# Mutational analysis of a minibinder against a Flavobacteriaceae cupin

The target was a cupin from Flavobacteriaceae, possibly a single domain of the protein: MNNYEFENLKAFNISDKLKYVSNTIIVKHILNKKTGNIKALALDYGKVYKPKLTPFSTFVNVIEGKAEIVVEDISTYLQENDSMIIPGHILYTIEANERFKMLSIILKSGYDDLEP

The starting design was a minibinder of 71 residues: MTEKEKLKEKYLKIVKLLIKKIQNAKDKEEKKYYKDNLEEYIYWFAEEMGLSYEEAIKILKEEGLYEFFKQ

Predicted structure:
Amino acid sequence: MNNYEFENLKAFNISDKLKYVSNTIIVKHILNKKTGNIKALALDYGKVYKPKLTPFSTFVNVIEGKAEIVVEDISTYLQENDSMIIPGHILYTIEANERFKMLSIILKSGYDDLEP
Amino acid sequence: MTEKEKLKEKYLKIVKLLIKKIQNAKDKEEKKYYKDNLEEYIYWFAEEMGLSYEEAIKILKEEGLYEFFKQ
């Protein structure tokens, strides 16, 4: 049975849709298209999110809590409402030293009709 | 350098990094993680180059990665 958790034309609060689960990373797709996706994540304390390596940039926004983003052993700490652009072709992790919730947005294509 | 040569060089740099991560993986789970990343990353390389997956592997072999990909 398909549950449409993120229905069109219905307001929702992203944090309310994300519940922490012990020792788990919860991933929910808000939009998932060939041209990009928007994901909402909730990480329990101690979890490490390891995104797959892609050629696309990722926009990350922390909804609540504090996230540690690690790129080549360099840590950047994001708290509530902090954002970061992570370029494509980069391995990184996002680590929960505290439980946190975040958005991840990827745009995969530009405007094809800009080329005559 | 052509746009396709620039694209190839960008992908090749990261493929080499992933290979190093696979070879230095501490356990089977980490090794599988990087192997899965490499496979998917090569599919993106193939797609952007307009190649089949097999053709993309052939290019990588020609760029000095024969020993890794023959395994």

The site lay in the target's loops. On binder helix 1, Lys10 and Tyr11 met target His89, while Ile14, Leu18 and Lys21 covered a hydrophobic patch formed by target Leu53 and Leu91. On helix 2, Tyr33 lay against target Lys50, Asn37 hydrogen-bonded to the backbone of target Leu53, and Glu40 formed a salt bridge with target Lys52. Further along, binder Tyr41 touched target Leu53 and hydrogen-bonded to target His89, and binder Trp44 rested on target Pro55 and Phe56.

Each step made one mutation in the template, the best design up to that point. All structures and binding effects were computed rather than measured, and may be mistaken.

## 1. Leucine 18 to asparagine

The binder bearing leucine 18 to asparagine was predicted to stick to the target far worse than the template. Leu18 had joined helix 1 to target Leu53 and Leu91, and the variant could not be placed reliably. A polar amide probably suited this hydrophobic patch poorly.

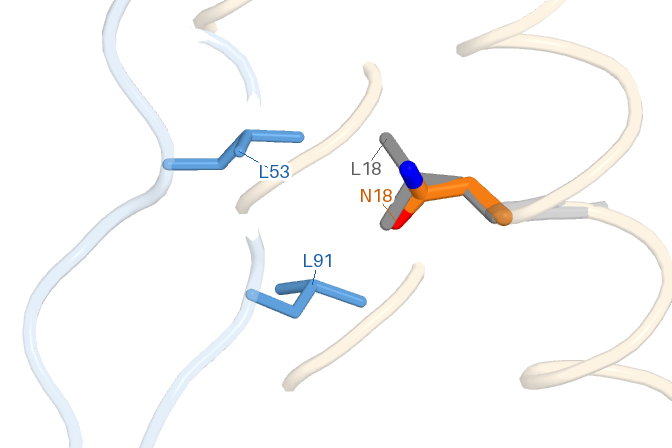
Leucine 18 (gray) to asparagine (orange), laid onto the template's pose, with target Leu53 and Leu91 in blue. Here and below, any dashes link polar atoms that lie close in one sampled model; the text follows the consensus of the predictions, so the two can differ.

## 2. Asparagine 37 to lysine

Benchmarked against the template, the asparagine 37 to lysine variant ranked far lower for predicted binding. Asn37 had hydrogen-bonded to the backbone of target Leu53, and no dependable complex emerged with lysine. The longer, charged side chain presumably could not reproduce that bond's geometry.

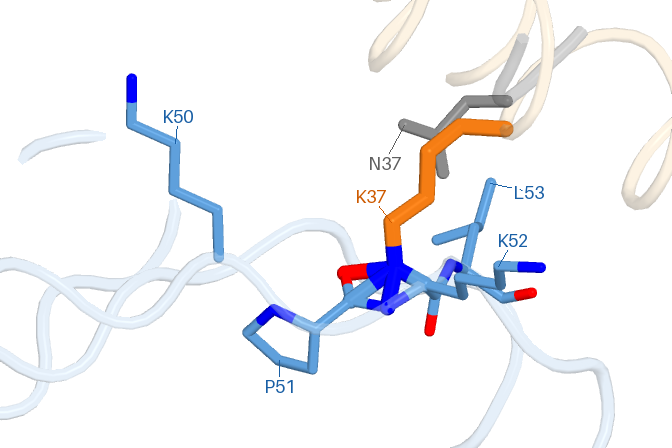
Asparagine 37 to lysine, with target Lys50, Pro51, Lys52 and Leu53.

## 3. Lysine 10 to alanine

In the model, the lysine 10 to alanine variant looked like a worse binder than the template. Lys10 had leaned on target His89, which a methyl group may be too short to reach, although the variant's position was uncertain.

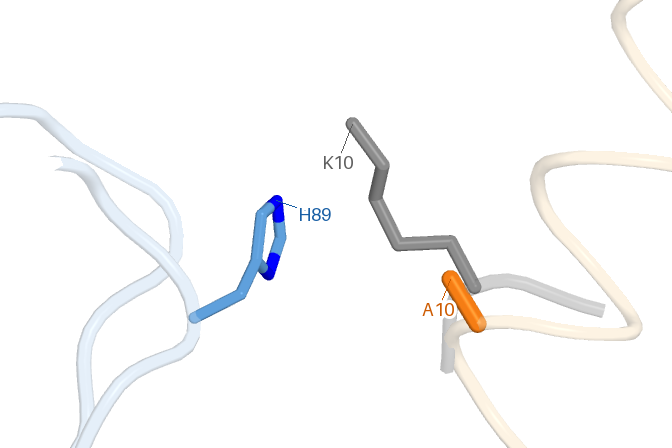
Lysine 10 to alanine, with target His89.

## 4. Tyrosine 33 to valine

The binder bearing tyrosine 33 to valine was expected to hold the target about as well as the template, which was retained. Valine lost the contact with target Lys50, but binder Tyr11 gained target Pro55, and binder Tyr41 gained target Thr54 and Pro55. These changes may have offset one another.

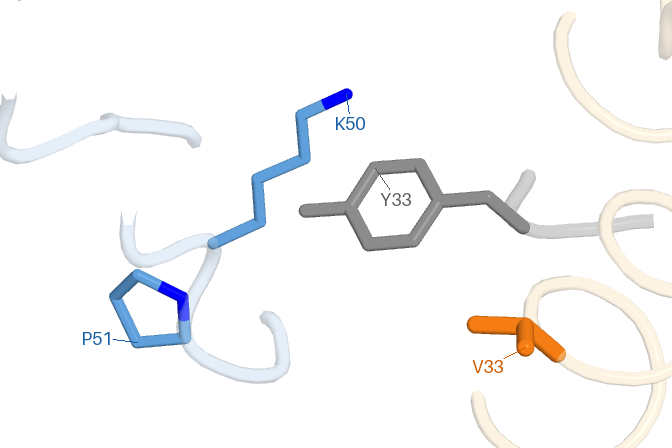
Tyrosine 33 to valine, with target Lys50 and Pro51.

## 5. Leucine 18 to threonine

Compared with the template, the leucine 18 to threonine variant ranked lower for computed binding. Its placement was unresolved. Being smaller and more polar than leucine, threonine probably covered target Leu53 and Leu91 poorly, though its methyl group may explain why it cost less than asparagine.

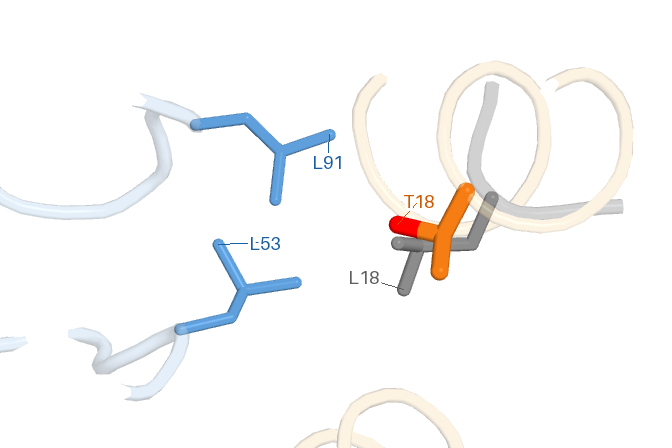
Leucine 18 to threonine, with target Leu53 and Leu91.

## 6. Tyrosine 11 to methionine

As modelled, the tyrosine 11 to methionine variant appeared a weaker binder than the template. Tyr11 had rested against target His89, and the variant gave no trustworthy arrangement. A flexible chain may be a poor substitute for a flat ring beside histidine.

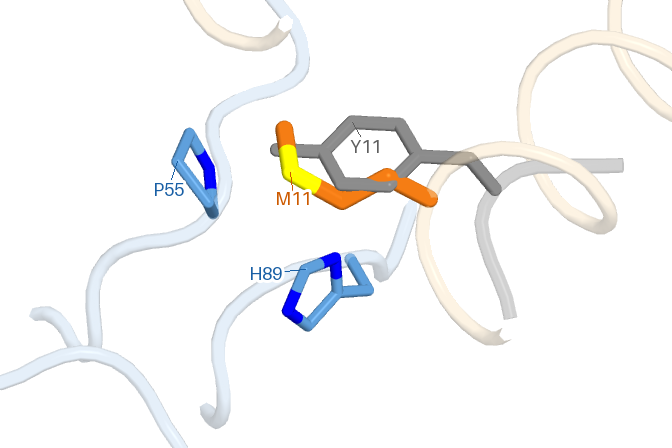
Tyrosine 11 to methionine, with target Pro55 and His89.

## 7. Glutamate 9 to lysine

The binder carrying glutamate 9 to lysine was predicted to stick about as well as the template, and the mutation was not kept. Neither residue made lasting contact with the target from this helix 1 position, which probably explains why the charge reversal was tolerated.

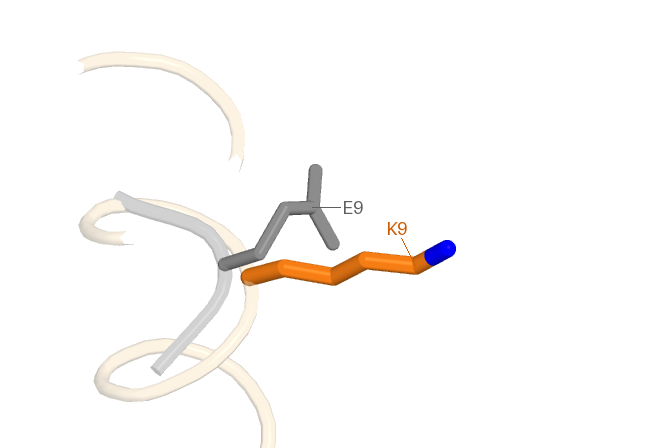
Glutamate 9 to lysine, with no target residue near enough to draw.

## 8. Glutamate 40 to lysine

Set against the template, the glutamate 40 to lysine variant ranked lower for predicted binding. Glu40 had paired with target Lys52, so the mutation probably replaced attraction with repulsion. The new complex was too uncertain to confirm this.

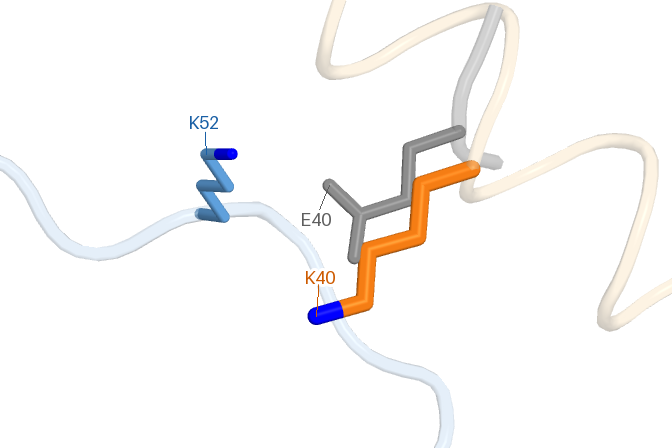
Glutamate 40 to lysine, with target Lys52.

## 9. Tryptophan 44 to tyrosine

The tryptophan 44 to tyrosine variant looked like a better binder than the template in the prediction, and became the new template. Tyrosine preserved the contacts with target Pro55 and Phe56, both good partners for an aromatic ring. Elsewhere, binder Tyr33 settled against target Lys52 and gained hydrogen bonds to the backbone of target Lys50 and Lys52. The smaller ring may have let helix 2 seat more closely.

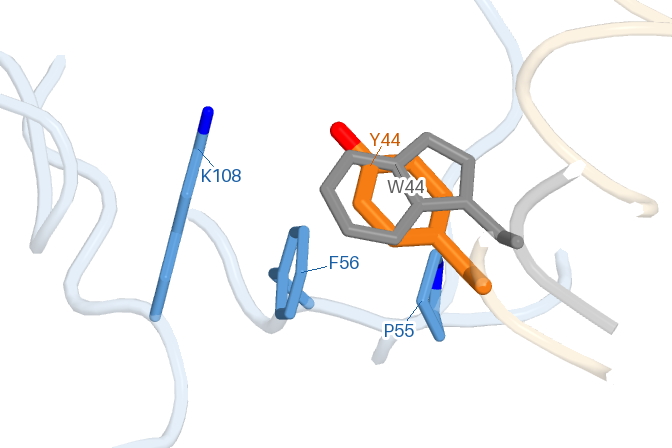
Tryptophan 44 to tyrosine, with target Pro55, Phe56 and Lys108.

## 10. Tyrosine 41 to lysine

The binder bearing tyrosine 41 to lysine was computed to hold the target far more weakly than the new template. Tyr41 had spanned target Leu53, Thr54, Pro55 and His89, hydrogen-bonding to the histidine. The variant had no well-defined placement, plausibly because lysine supplied neither the ring nor its precisely held hydroxyl.

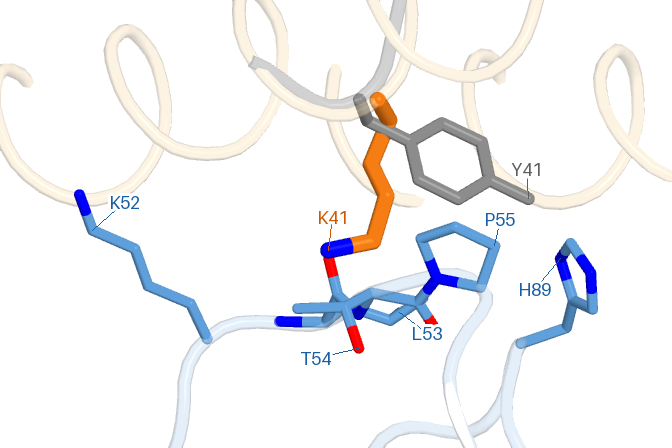
Tyrosine 41 to lysine, laid onto the template's pose, with target Lys52 to Pro55 and His89.

## 11. Tyrosine 11 to threonine

Benchmarked against the template, the tyrosine 11 to threonine variant ranked lower for modelled binding. Threonine made no persistent target contact, and binder Tyr41 also stopped packing against target His89. Together with the methionine result, this suggested that the Tyr11 ring helped organize the interface around that histidine.

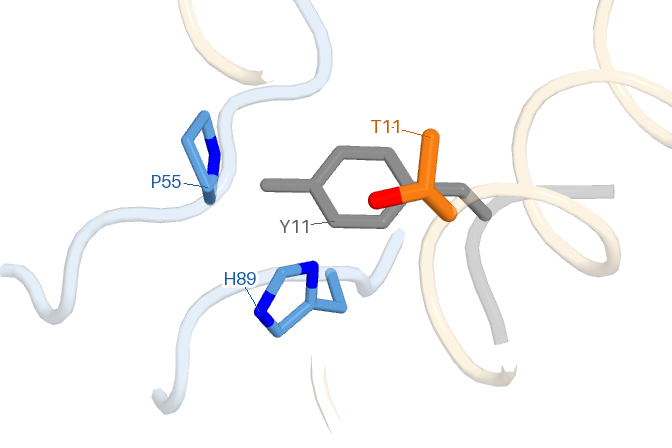
Tyrosine 11 to threonine, with target Pro55 and His89.

## 12. Lysine 6 to isoleucine

In the model, the lysine 6 to isoleucine variant seemed neither a better nor a worse binder than the template, and was not carried forward. This early position on helix 1 had no sustained contact with the target before or after mutation.

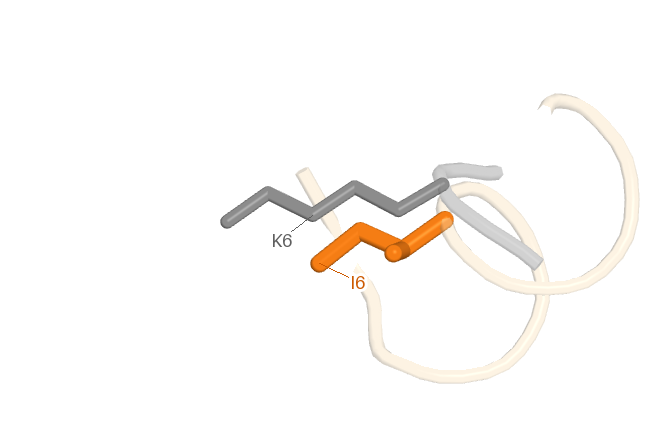
Lysine 6 to isoleucine, with no target residue near enough to draw.

## 13. Asparagine 37 to alanine

The binder carrying asparagine 37 to alanine was predicted to stick far worse than the template. Asn37 had nestled against target Lys52 and Leu53 while bonding to the latter's backbone. Alanine's side chain cannot form that bond, a likely reason why the variant found no convincing fit.

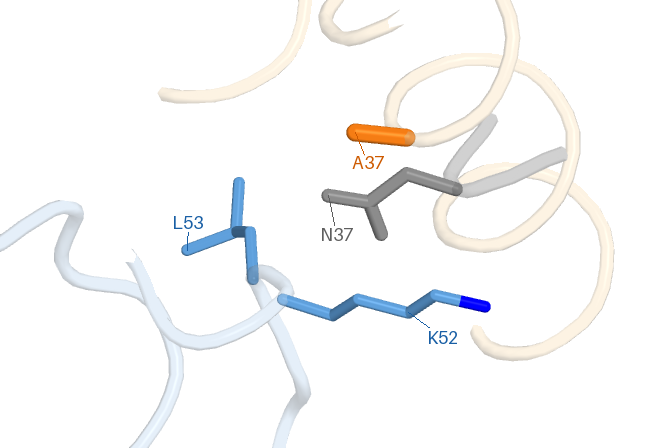
Asparagine 37 to alanine, with target Lys52 and Leu53.

## 14. Asparagine 37 to leucine

Relative to the template, the asparagine 37 to leucine variant ranked far lower for expected binding. Its contacts could not be assigned with confidence. Leucine is roughly asparagine's size but nonpolar, suggesting that filling the space could not replace the bond to the target Leu53 backbone.

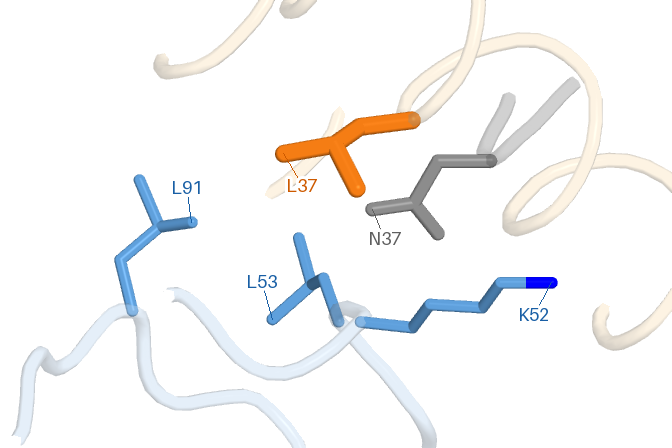
Asparagine 37 to leucine, with target Lys52, Leu53 and Leu91.

## 15. Tyrosine 44 to valine

As modelled, the tyrosine 44 to valine variant looked like a far worse binder than the template. No reliable complex was obtained. Both tryptophan and tyrosine had reached target Pro55 and Phe56, and valine probably lacked the necessary length and flat surface.

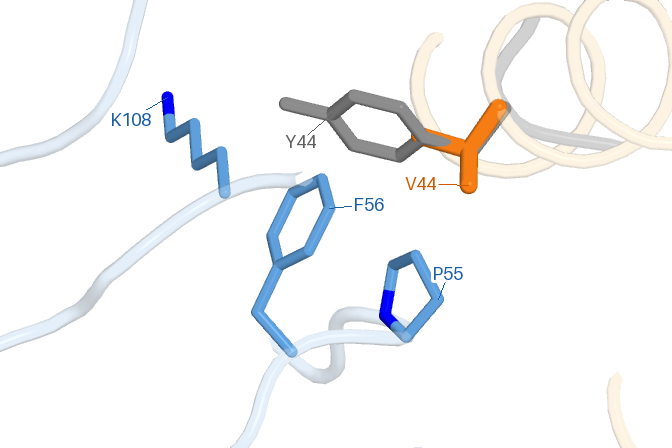
Tyrosine 44 to valine, laid onto the template's pose, with target Pro55, Phe56 and Lys108.

## 16. Asparagine 37 to aspartate

The binder bearing asparagine 37 to aspartate was expected to grip the target far less well than the template. Its position remained undetermined. Aspartate keeps asparagine's shape but is charged and lacks its hydrogen-bond donor, so the target Leu53 backbone appeared to need the neutral amide.

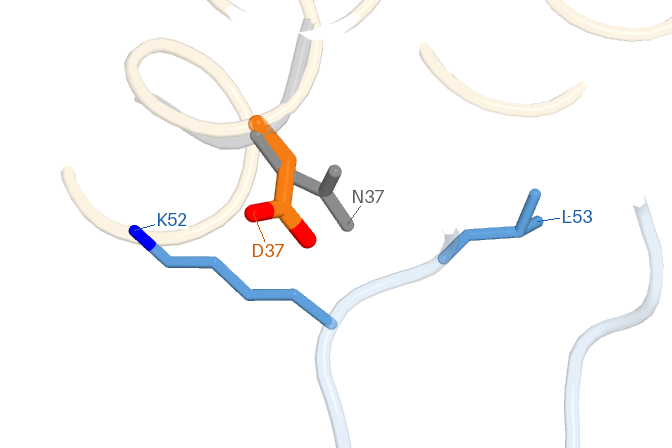
Asparagine 37 to aspartate, laid onto the template's pose, with target Lys52 and Leu53.

## 17. Tyrosine 41 to phenylalanine

Compared with the template, the tyrosine 41 to phenylalanine variant ranked far lower for predicted binding. Only the hydroxyl was removed, yet the binder could no longer be positioned with confidence. This implied that the hydrogen bond to target His89 mattered greatly and that the ring alone was insufficient.

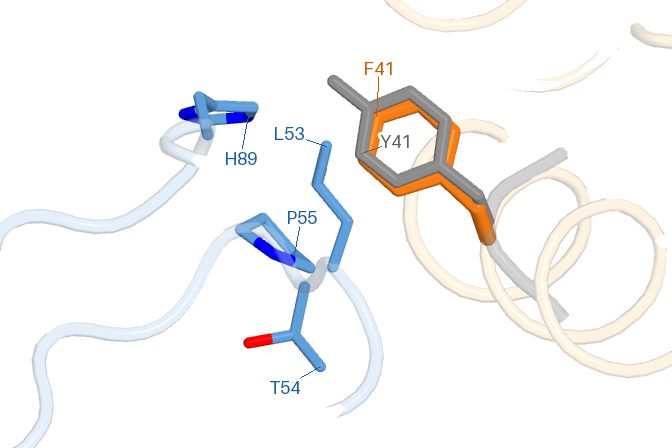
Tyrosine 41 to phenylalanine, with target Leu53, Thr54, Pro55 and His89.

## 18. Glutamate 48 to histidine

In the prediction, the glutamate 48 to histidine variant appeared a better binder than the template, and replaced it, with Tyr44 retained. Glu48 had made no stable target contact, whereas His48 lay against target Tyr111. Binder Glu47 also reached that tyrosine, and binder Tyr11 gained target Pro55. Contact between the histidine and tyrosine rings probably helped extend the interface along helix 2.

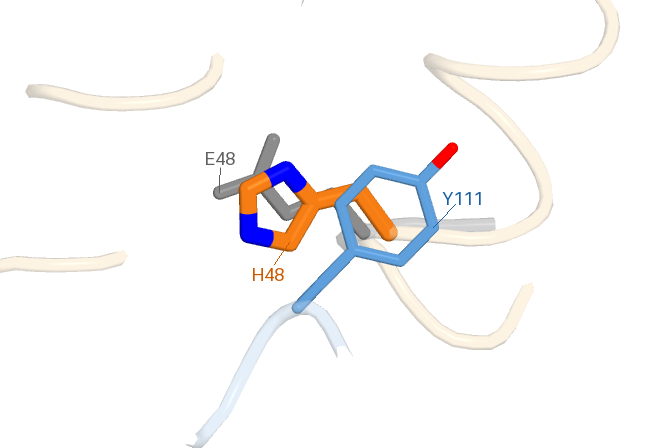
Glutamate 48 to histidine, with target Tyr111.

## 19. Isoleucine 14 to glycine

The binder bearing isoleucine 14 to glycine was predicted to stick far better than the template, and the mutation was kept. Ile14 had pressed on target Leu53 and His89, whereas glycine only grazed the leucine, and binder Lys10 gained a salt bridge with target Asp113. Removing bulk may have let helix 1 settle more favorably. However, glycine usually destabilizes helices, and the contacts did not fully explain so large a gain.

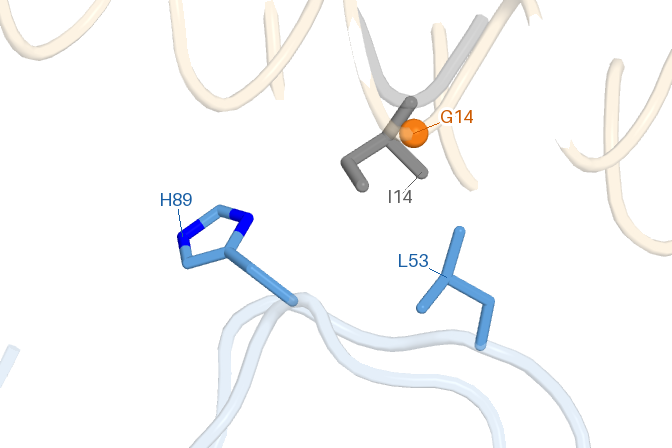
Isoleucine 14 to glycine, with target Leu53 and His89.

## The resulting design and the target's preferences

The best design combined tryptophan 44 to tyrosine, glutamate 48 to histidine and isoleucine 14 to glycine, and ranked far above the start for predicted binding, with a confidently modelled interface.

Its sequence was: MTEKEKLKEKYLKGVKLLIKKIQNAKDKEEKKYYKDNLEEYIYYFAEHMGLSYEEAIKILKEEGLYEFFKQ

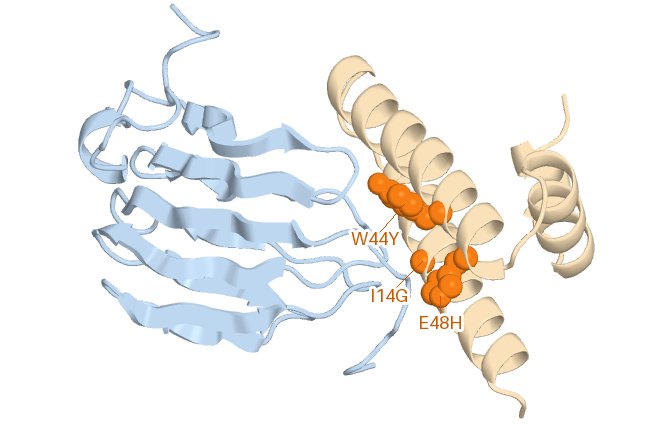
The final complex, with the target in pale blue, the binder in pale orange and side chains that differ from the start as orange spheres.

The predictions favored a binder anchored by precise hydrogen bonds from helix 2: the Asn37 amide to the target Leu53 backbone, and the Tyr41 hydroxyl to target His89. Every replacement tried at either position was very costly, even close analogues. On the same helix, they favored an aromatic residue at position 44 against target Pro55 and Phe56, with tyrosine ahead of tryptophan, along with glutamate at 40 opposite target Lys52 and histidine at 48 beside target Tyr111.

On helix 1, the preferred residues were a long lysine at 10 and an aromatic tyrosine at 11 around target His89, a hydrophobic leucine at 18 against target Leu53, and glycine over isoleucine at 14. Binder positions 6, 9 and 33 each tolerated the one substitution tried. The predictions argued against small polar residues at 18, positive charge at 40, shortening Lys10, and losing the ring at 11 or 44.